Student: How does a small helical binder hold a surface where exposed rings, which suit greasy partners, sit among charged side chains that need water or a polar partner?

Tutor: That is the problem at this site on a GNAT family N-acetyltransferase from Gammaproteobacteria. All structures and outcomes here are computed, and none has been checked by experiment.

Student: The target is: MRDAVRITLRDYCEADIDAIHQLLNNYDVSRFLSSRIPFPYTREDAVWWVNTGSQNEITRVIEFNQQLAGIIGVARGPHENYRCGELGYWLGEPFWGRGLATLAVSRMTEMIFNETDIVRLFAPIYDCNKASMRVVEKCGYKLEGVAKTSIFKDGRFYDEHIYARLKADIKP

The starting minibinder, our first reference, is: SGPNLDALTDAERAEYKELSKVRDGLFYQIRALKTFMEKEPGKVTPENRARLRRLQAQVRKVLNELSARFYHKLYG

Here is the predicted structure of the unmutated complex.
Amino acid sequence: MRDAVRITLRDYCEADIDAIHQLLNNYDVSRFLSSRIPFPYTREDAVWWVNTGSQNEITRVIEFNQQLAGIIGVARGPHENYRCGELGYWLGEPFWGRGLATLAVSRMTEMIFNETDIVRLFAPIYDCNKASMRVVEKCGYKLEGVAKTSIFKDGRFYDEHIYARLKADIKP
Amino acid sequence: SGPNLDALTDAERAEYKELSKVRDGLFYQIRALKTFMEKEPGKVTPENRARLRRLQAQVRKVLNELSARFYHKLYG
Repeated sequence: MRDAVRITLRDYCEADIDAIHQLLNNYDVSRFLSSRIPFPYTREDAVWWVNTGSQNEITRVIEFNQQLAGIIGVARGPHENYRCGELGYWLGEPFWGRGLATLAVSRMTEMIFNETDIVRLFAPIYDCNKASMRVVEKCGYKLEGVAKTSIFKDGRFYDEHIYARLKADIKP
Repeated sequence: SGPNLDALTDAERAEYKELSKVRDGLFYQIRALKTFMEKEPGKVTPENRARLRRLQAQVRKVLNELSARFYHKLYG
């Protein structure tokens, strides 16, 4: 069983709150995420995300073997950037090393370009997060530039690598 | 992918786990103190602010140690 790994991208439900709380309350998962995601991550943080925060993005649960494995989402840009989307995702630690992130990014990219008016997806990635760079590269994202010293998190500075994929680069 | 714990000796794995517990404990104290300062701003003292700075410096030191000794071995 064997020759194919399968995921589902699905809408949130209330039963997801406890799984999100447990998986995201892990610094190894959250250390390269936006500082808007707190650590420690509490159950109340998960309730807010499922019931409120997720409504402001195009976001889905990454489901593997009937378990919540992580979250993927696209946040539209403001004003003149509204046809652009910032892609972000995380997987819980038990689900790493199985190719799930690549599947999730590939499927979200296809869904966004086919079902919305977004024409550019971009992913700002911390300079030491080589795993996420490999994931988006496998999904056809290309490095556009490096924003040097653009992140200050937990007392440390990081560069951002800006990867992007354009709808126009996908042949019908 | 996930951390490659097989890249560490048994002694190194124990040290990594212990430093990770220290890291998490510092973050719990930081979040508790920040929550108090947000909810009770009129009760915030210079000592509260000094303690927050000390905790932040301590977490930075632990993160630097984890990075220098373990993260590149664990995550390639």

The first candidate is Arg60Leu + Leu66Met, in the binder's second helix. Arg60 lies against target Gly155, while Leu66 has no steady partner on the target. What happens?

Tutor: It is superior by the score and becomes the reference. Leu60 touches target Gly155 and Arg156, and binder Tyr16 gains a hydrogen bond to target Arg31. Removing a positive charge near Arg156 may help, but neither edit is tested alone.

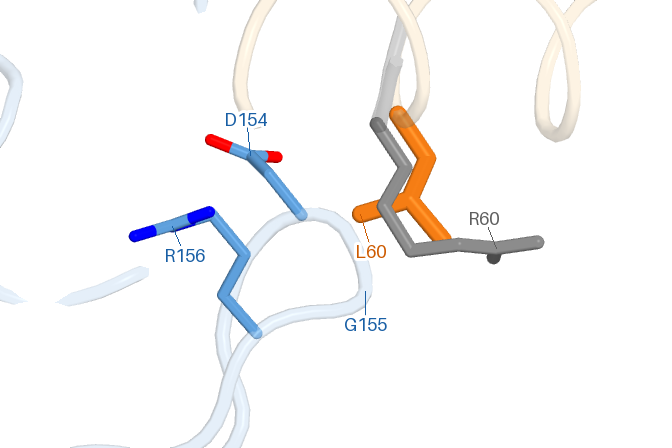
Arg60Leu beside target Asp154, Gly155 and Arg156, with the old side chain gray, the new one orange and target residues blue. Here and below, any dashes link polar atoms that lie close in one sampled model; only those that persist from model to model count as bonds in the text.

Student: What about Asp24Ser + Asn64Leu? Asp24, in the first helix, rests on target Phe39, and Asn64, in the second, hydrogen-bonds to target Arg156.

Tutor: That is a large predicted loss. Both replacements only graze those partners. Serine may be too short, and leucine's side chain cannot hydrogen-bond.

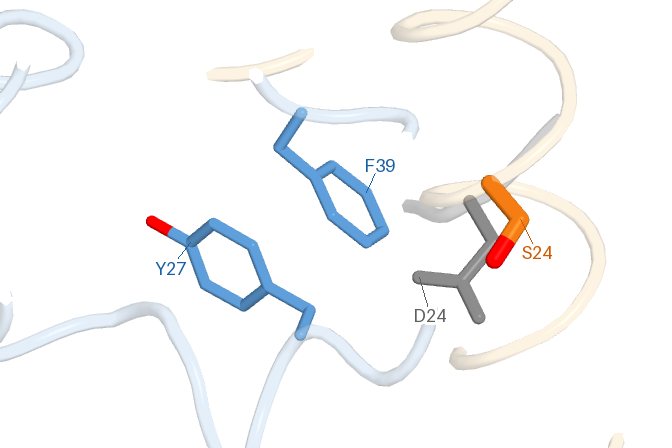
Asp24Ser with target Tyr27 and Phe39.

Student: Take Tyr28Asp + Leu60Val. Tyr28, in the first helix, hydrogen-bonds to target Asn25 and covers Pro40; Leu60 meets target Gly155 and Arg156.

Tutor: Computed binding goes down sharply. Asp28 hardly reaches Pro40, Val60 keeps only Gly155, and binder Asn64 loses its bond to Arg156. The smaller side chains probably leave target surface uncovered.

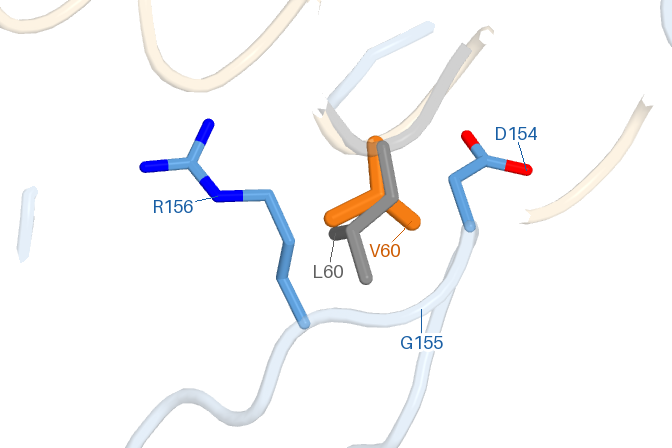
Leu60Val with target Asp154, Gly155 and Arg156.

Student: And Arg23Tyr + Asn64Asp? Arg23, in the first helix, lies on target Tyr27 and forms a salt bridge with target Asp28, though near the positive target Arg31. Asn64 bonds to target Arg156.

Tutor: This candidate is far inferior by the score. The binder cannot be placed reliably, so its new contacts are unknown. Losing the salt bridge is one plausible cause.

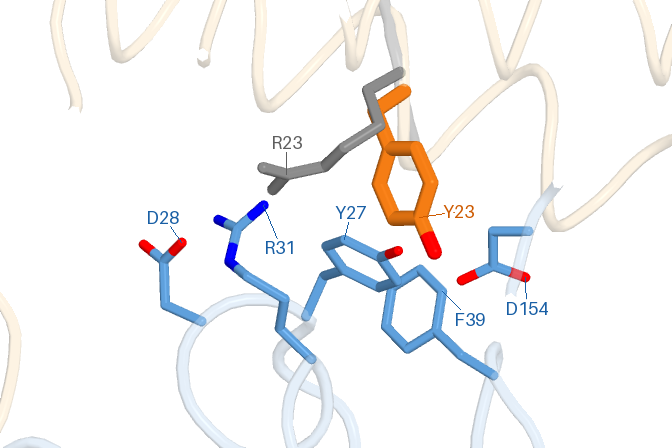
Arg23Tyr, laid onto the reference's pose, with target Tyr27, Asp28 and Arg31.

Student: How does Tyr28Asp + Leu63Asn fare? Tyr28 meets target Asn25 and Pro40, and Leu63, in the second helix, sits against target Tyr27 and Arg156.

Tutor: The modelled interaction gets much weaker, with no trustworthy arrangement of the chains. Both edits trade hydrophobic surface for small polar groups, which probably suit the target's rings poorly.

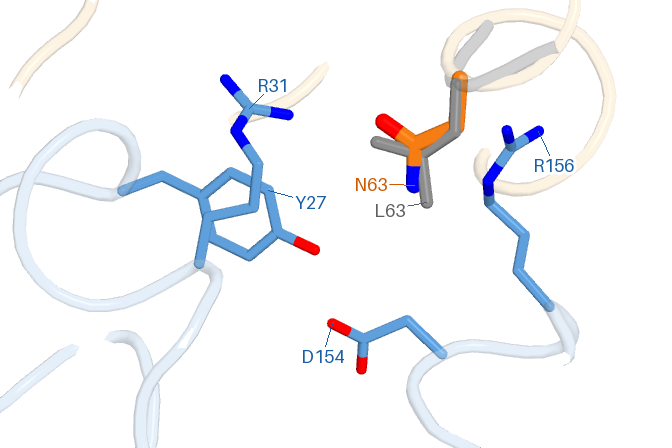
Leu63Asn, laid onto the reference's pose, with target Tyr27, Arg31, Asp154 and Arg156.

Student: Consider Arg23Met + Leu60Asn. Arg23 engages target Tyr27 and Asp28, and Leu60 touches target Gly155 and Arg156.

Tutor: The pair is predicted to be very harmful, and the binder's placement is uncertain. Methionine offers length without charge, so the missing salt bridge is again a suspect, although Asn60 may contribute.

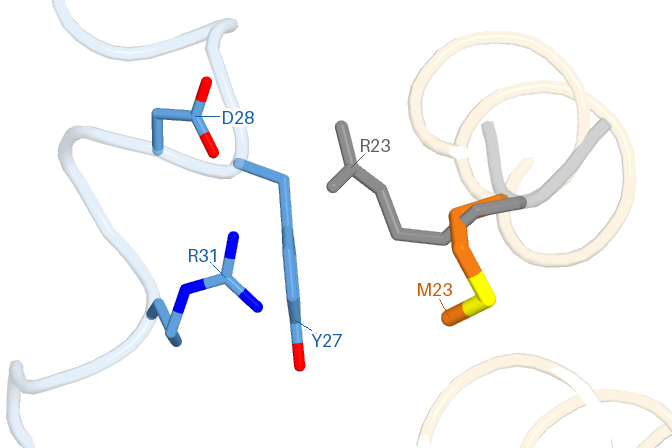
Arg23Met, laid onto the reference's pose, with target Tyr27, Asp28 and Arg31.

Student: What of Asp24Ser + Tyr71Leu? Asp24 contacts target Phe39, while Tyr71, in the second helix, leans on target Arg31 and hydrogen-bonds to it.

Tutor: Computed binding goes down. Ser24 only brushes Phe39, Leu71 touches target Cys128 instead, and binder Tyr75 also loses its hydrogen bond to target Arg31. That arginine seems to prefer polar partners.

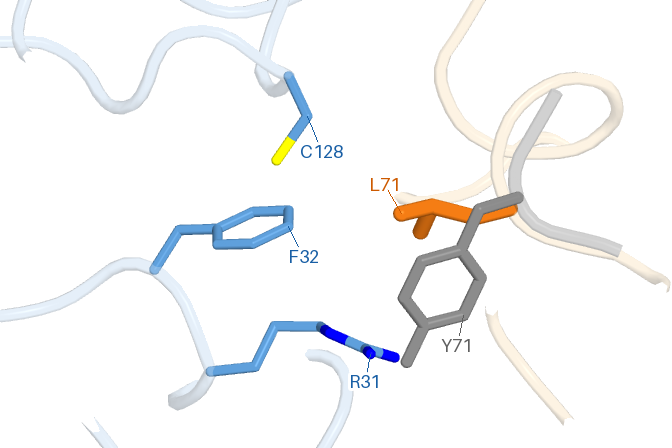
Tyr71Leu with target Arg31, Phe32 and Cys128.

Student: Next is Pro3Lys + Arg23Asp. Pro3, in the binder's opening loop, touches target Asp28 and Trp96; Arg23 pairs with that same aspartate.

Tutor: The predicted loss is large, and no dependable structure emerges. Asp23 would put a negative charge near target Asp28, plausibly turning attraction into repulsion, though the lysine's share is unknown.

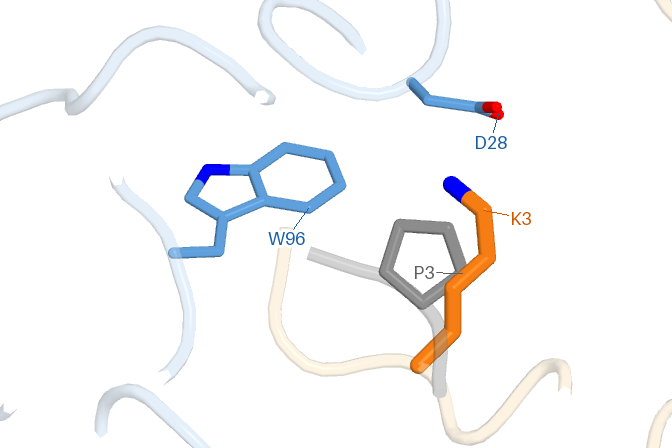
Pro3Lys, laid onto the reference's pose, with target Asp28 and Trp96.

Student: And Phe27Leu + Tyr28Arg? Binder Phe27, in the first helix, nestles among target Tyr27, Phe39 and Asp154, while Tyr28 meets target Asn25 and Pro40.

Tutor: By the score, it is far inferior. Leu27 keeps both aromatic partners but misses Asp154, and Arg28 keeps Pro40 without the Asn25 bond. Binder Leu63 also loses target Tyr27. Broad rings appear to fit this patch better.

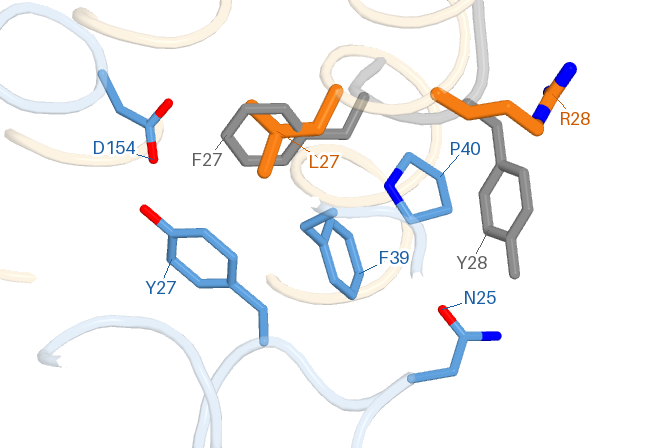
Phe27Leu + Tyr28Arg with target Asn25, Tyr27, Phe39, Pro40 and Asp154.

Student: What does Pro3Tyr + Phe27Leu do? Pro3 rests on target Asp28 and Trp96, and Phe27 on target Tyr27, Phe39 and Asp154.

Tutor: The modelled interaction gets weaker. Tyr3 keeps proline's partners and adds hydrogen bonds to target Asp28 and Glu93, but Leu27 misses Asp154, and binder Tyr28 loses its bond to target Asn25. New bonds from the loop apparently cannot offset those losses.

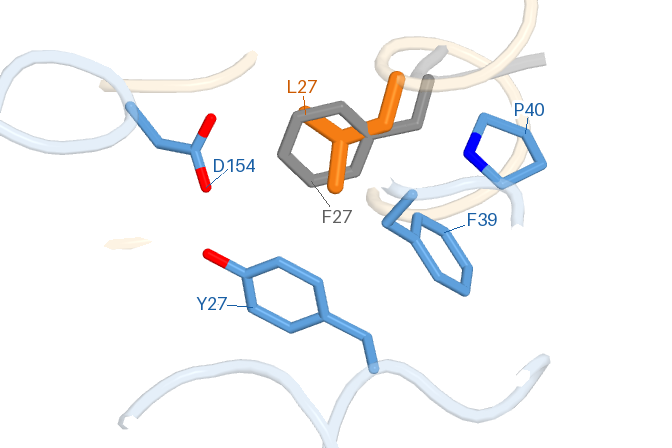
Phe27Leu with target Tyr27, Phe39, Pro40 and Asp154.

Student: Then comes Asp24Gln + Asn64Asp, where Asp24 touches target Phe39 and Asn64 bonds to target Arg156.

Tutor: It is predicted to be harmful. Gln24 keeps Phe39 and hydrogen-bonds to target Asn25, and Asp64 forms a salt bridge with Arg156. However, binder Leu63 and Ser67 lose their hold on Arg156, and binder Tyr16 its bond to target Arg31. Attractive new pairs may cost more nearby than they bring.

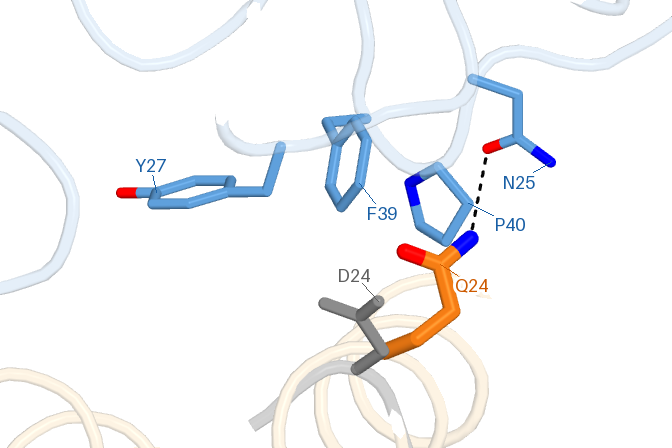
Asp24Gln with target Asn25, Tyr27, Phe39 and Pro40.

Student: What about Leu5Phe alone? Leu5, in the opening loop, only grazes target Glu93.

Tutor: Computed binding goes up, making this the reference. Phe5 lightly brushes target Asp28, Glu93 and Trp96, while binder Pro3 loses contact with Asp28. These contacts do not explain the gain.

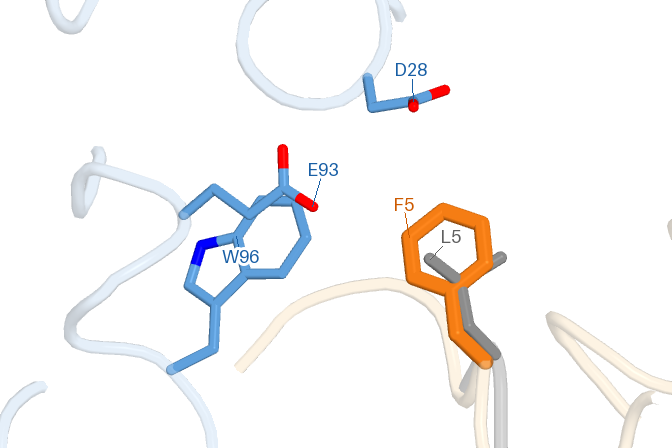
Leu5Phe with target Asp28, Glu93 and Trp96.

Student: And Leu60Thr + Tyr71Asp? Leu60 touches target Gly155 and Arg156, and Tyr71 lies against target Arg31 with a hydrogen bond.

Tutor: This brings a predicted gain and becomes the reference. Thr60 keeps Gly155 and hydrogen-bonds to the backbone of target Asp154. Asp71 forms a salt bridge with target Arg31, which loses its bonds to binder Tyr16 and Tyr75. Either new polar pairing could account for the gain.

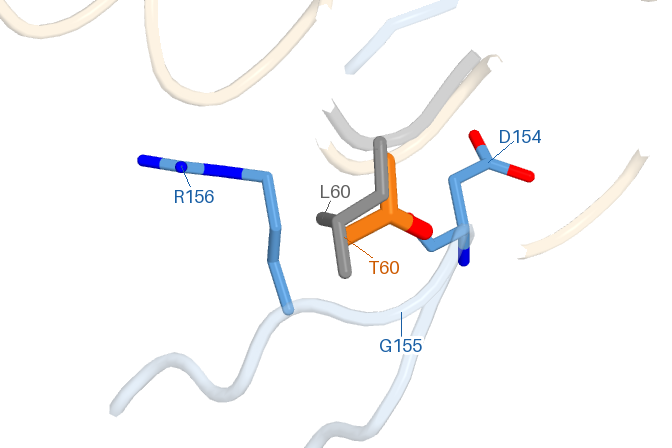
Leu60Thr with target Asp154, Gly155 and Arg156.

Student: How about Ser1Trp? Ser1, at the binder's tip, skims target Tyr89, Leu91, Trp96, Gly97 and Ala131.

Tutor: It is predicted to be harmless but about level, so the reference stays. Trp1 hydrogen-bonds to target Tyr89 and lies against it and target Trp90, Leu91, Trp96, Ala101 and Ser132. Why all that contact brings no gain is unclear.

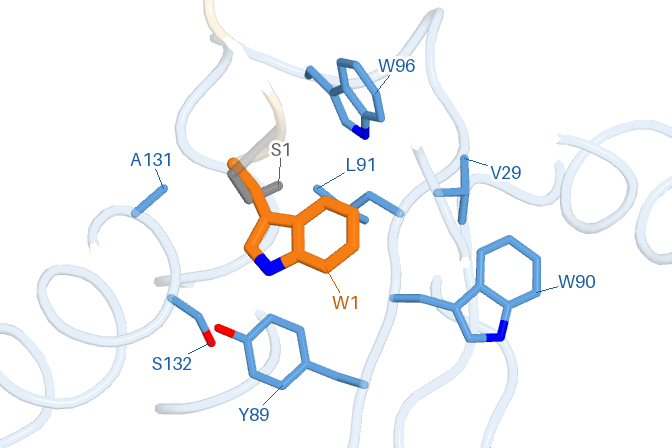
Ser1Trp with target Tyr89, Trp90, Leu91, Trp96 and Ser132.

Student: Take Tyr16Ser + Asp24Gln. Tyr16, in the first helix, touches and hydrogen-bonds to target Asp28; Asp24 rests on target Phe39.

Tutor: The candidate is inferior by the score. Ser16 has no lasting target contact, and Gln24 scarcely reaches target Asn25 and Phe39. Serine keeps a hydroxyl but probably lacks the reach to use it.

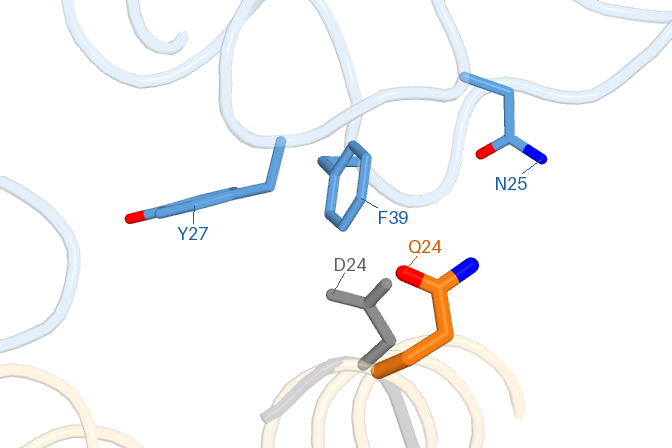
Asp24Gln with target Asn25, Tyr27 and Phe39.

Student: Which design ranks highest overall?

Tutor: The one carrying Leu5Phe + Arg60Thr + Leu66Met + Tyr71Asp relative to the start. It is far superior to the start by the score, and its interface is predicted with confidence.

Its sequence is: SGPNFDALTDAERAEYKELSKVRDGLFYQIRALKTFMEKEPGKVTPENRARLRRLQAQVTKVLNEMSARFDHKLYG

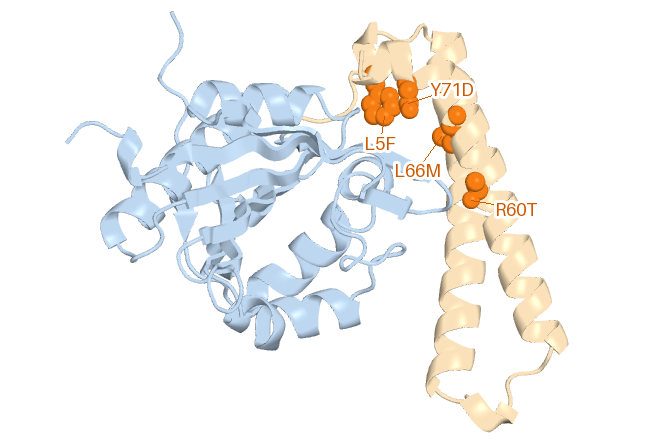
The whole final complex, target pale blue and binder pale orange, with side chains that differ from the start as orange spheres.

Student: So what does this target want from a binder?

Tutor: The predictions favor aromatic rings at binder positions 27 and 28, covering target Tyr27, Phe39 and Pro40, with a hydroxyl for target Asn25 and binder Leu63 alongside. They also favor phenylalanine at binder position 5, for unclear reasons.

Around the rings, they favor matched polar partners: binder Arg23 and Tyr16 for target Asp28, binder Asp71 for target Arg31, neutral binder Asn64 and Ser67 for target Arg156, and binder Thr60 for the backbone of target Asp154. The binder's own Arg31 bonds to target Asp45 and the Pro40 backbone, though no candidate tests it.

They disfavor removing the positive charge at binder position 23, giving up the rings at 16, 27 or 28, and replacing Asp24, Leu63 or Asn64 as these candidates do. Those warnings come from paired edits, so each residue's share is uncertain. Extra contacts alone do not ensure a predicted gain, especially when established ones are lost.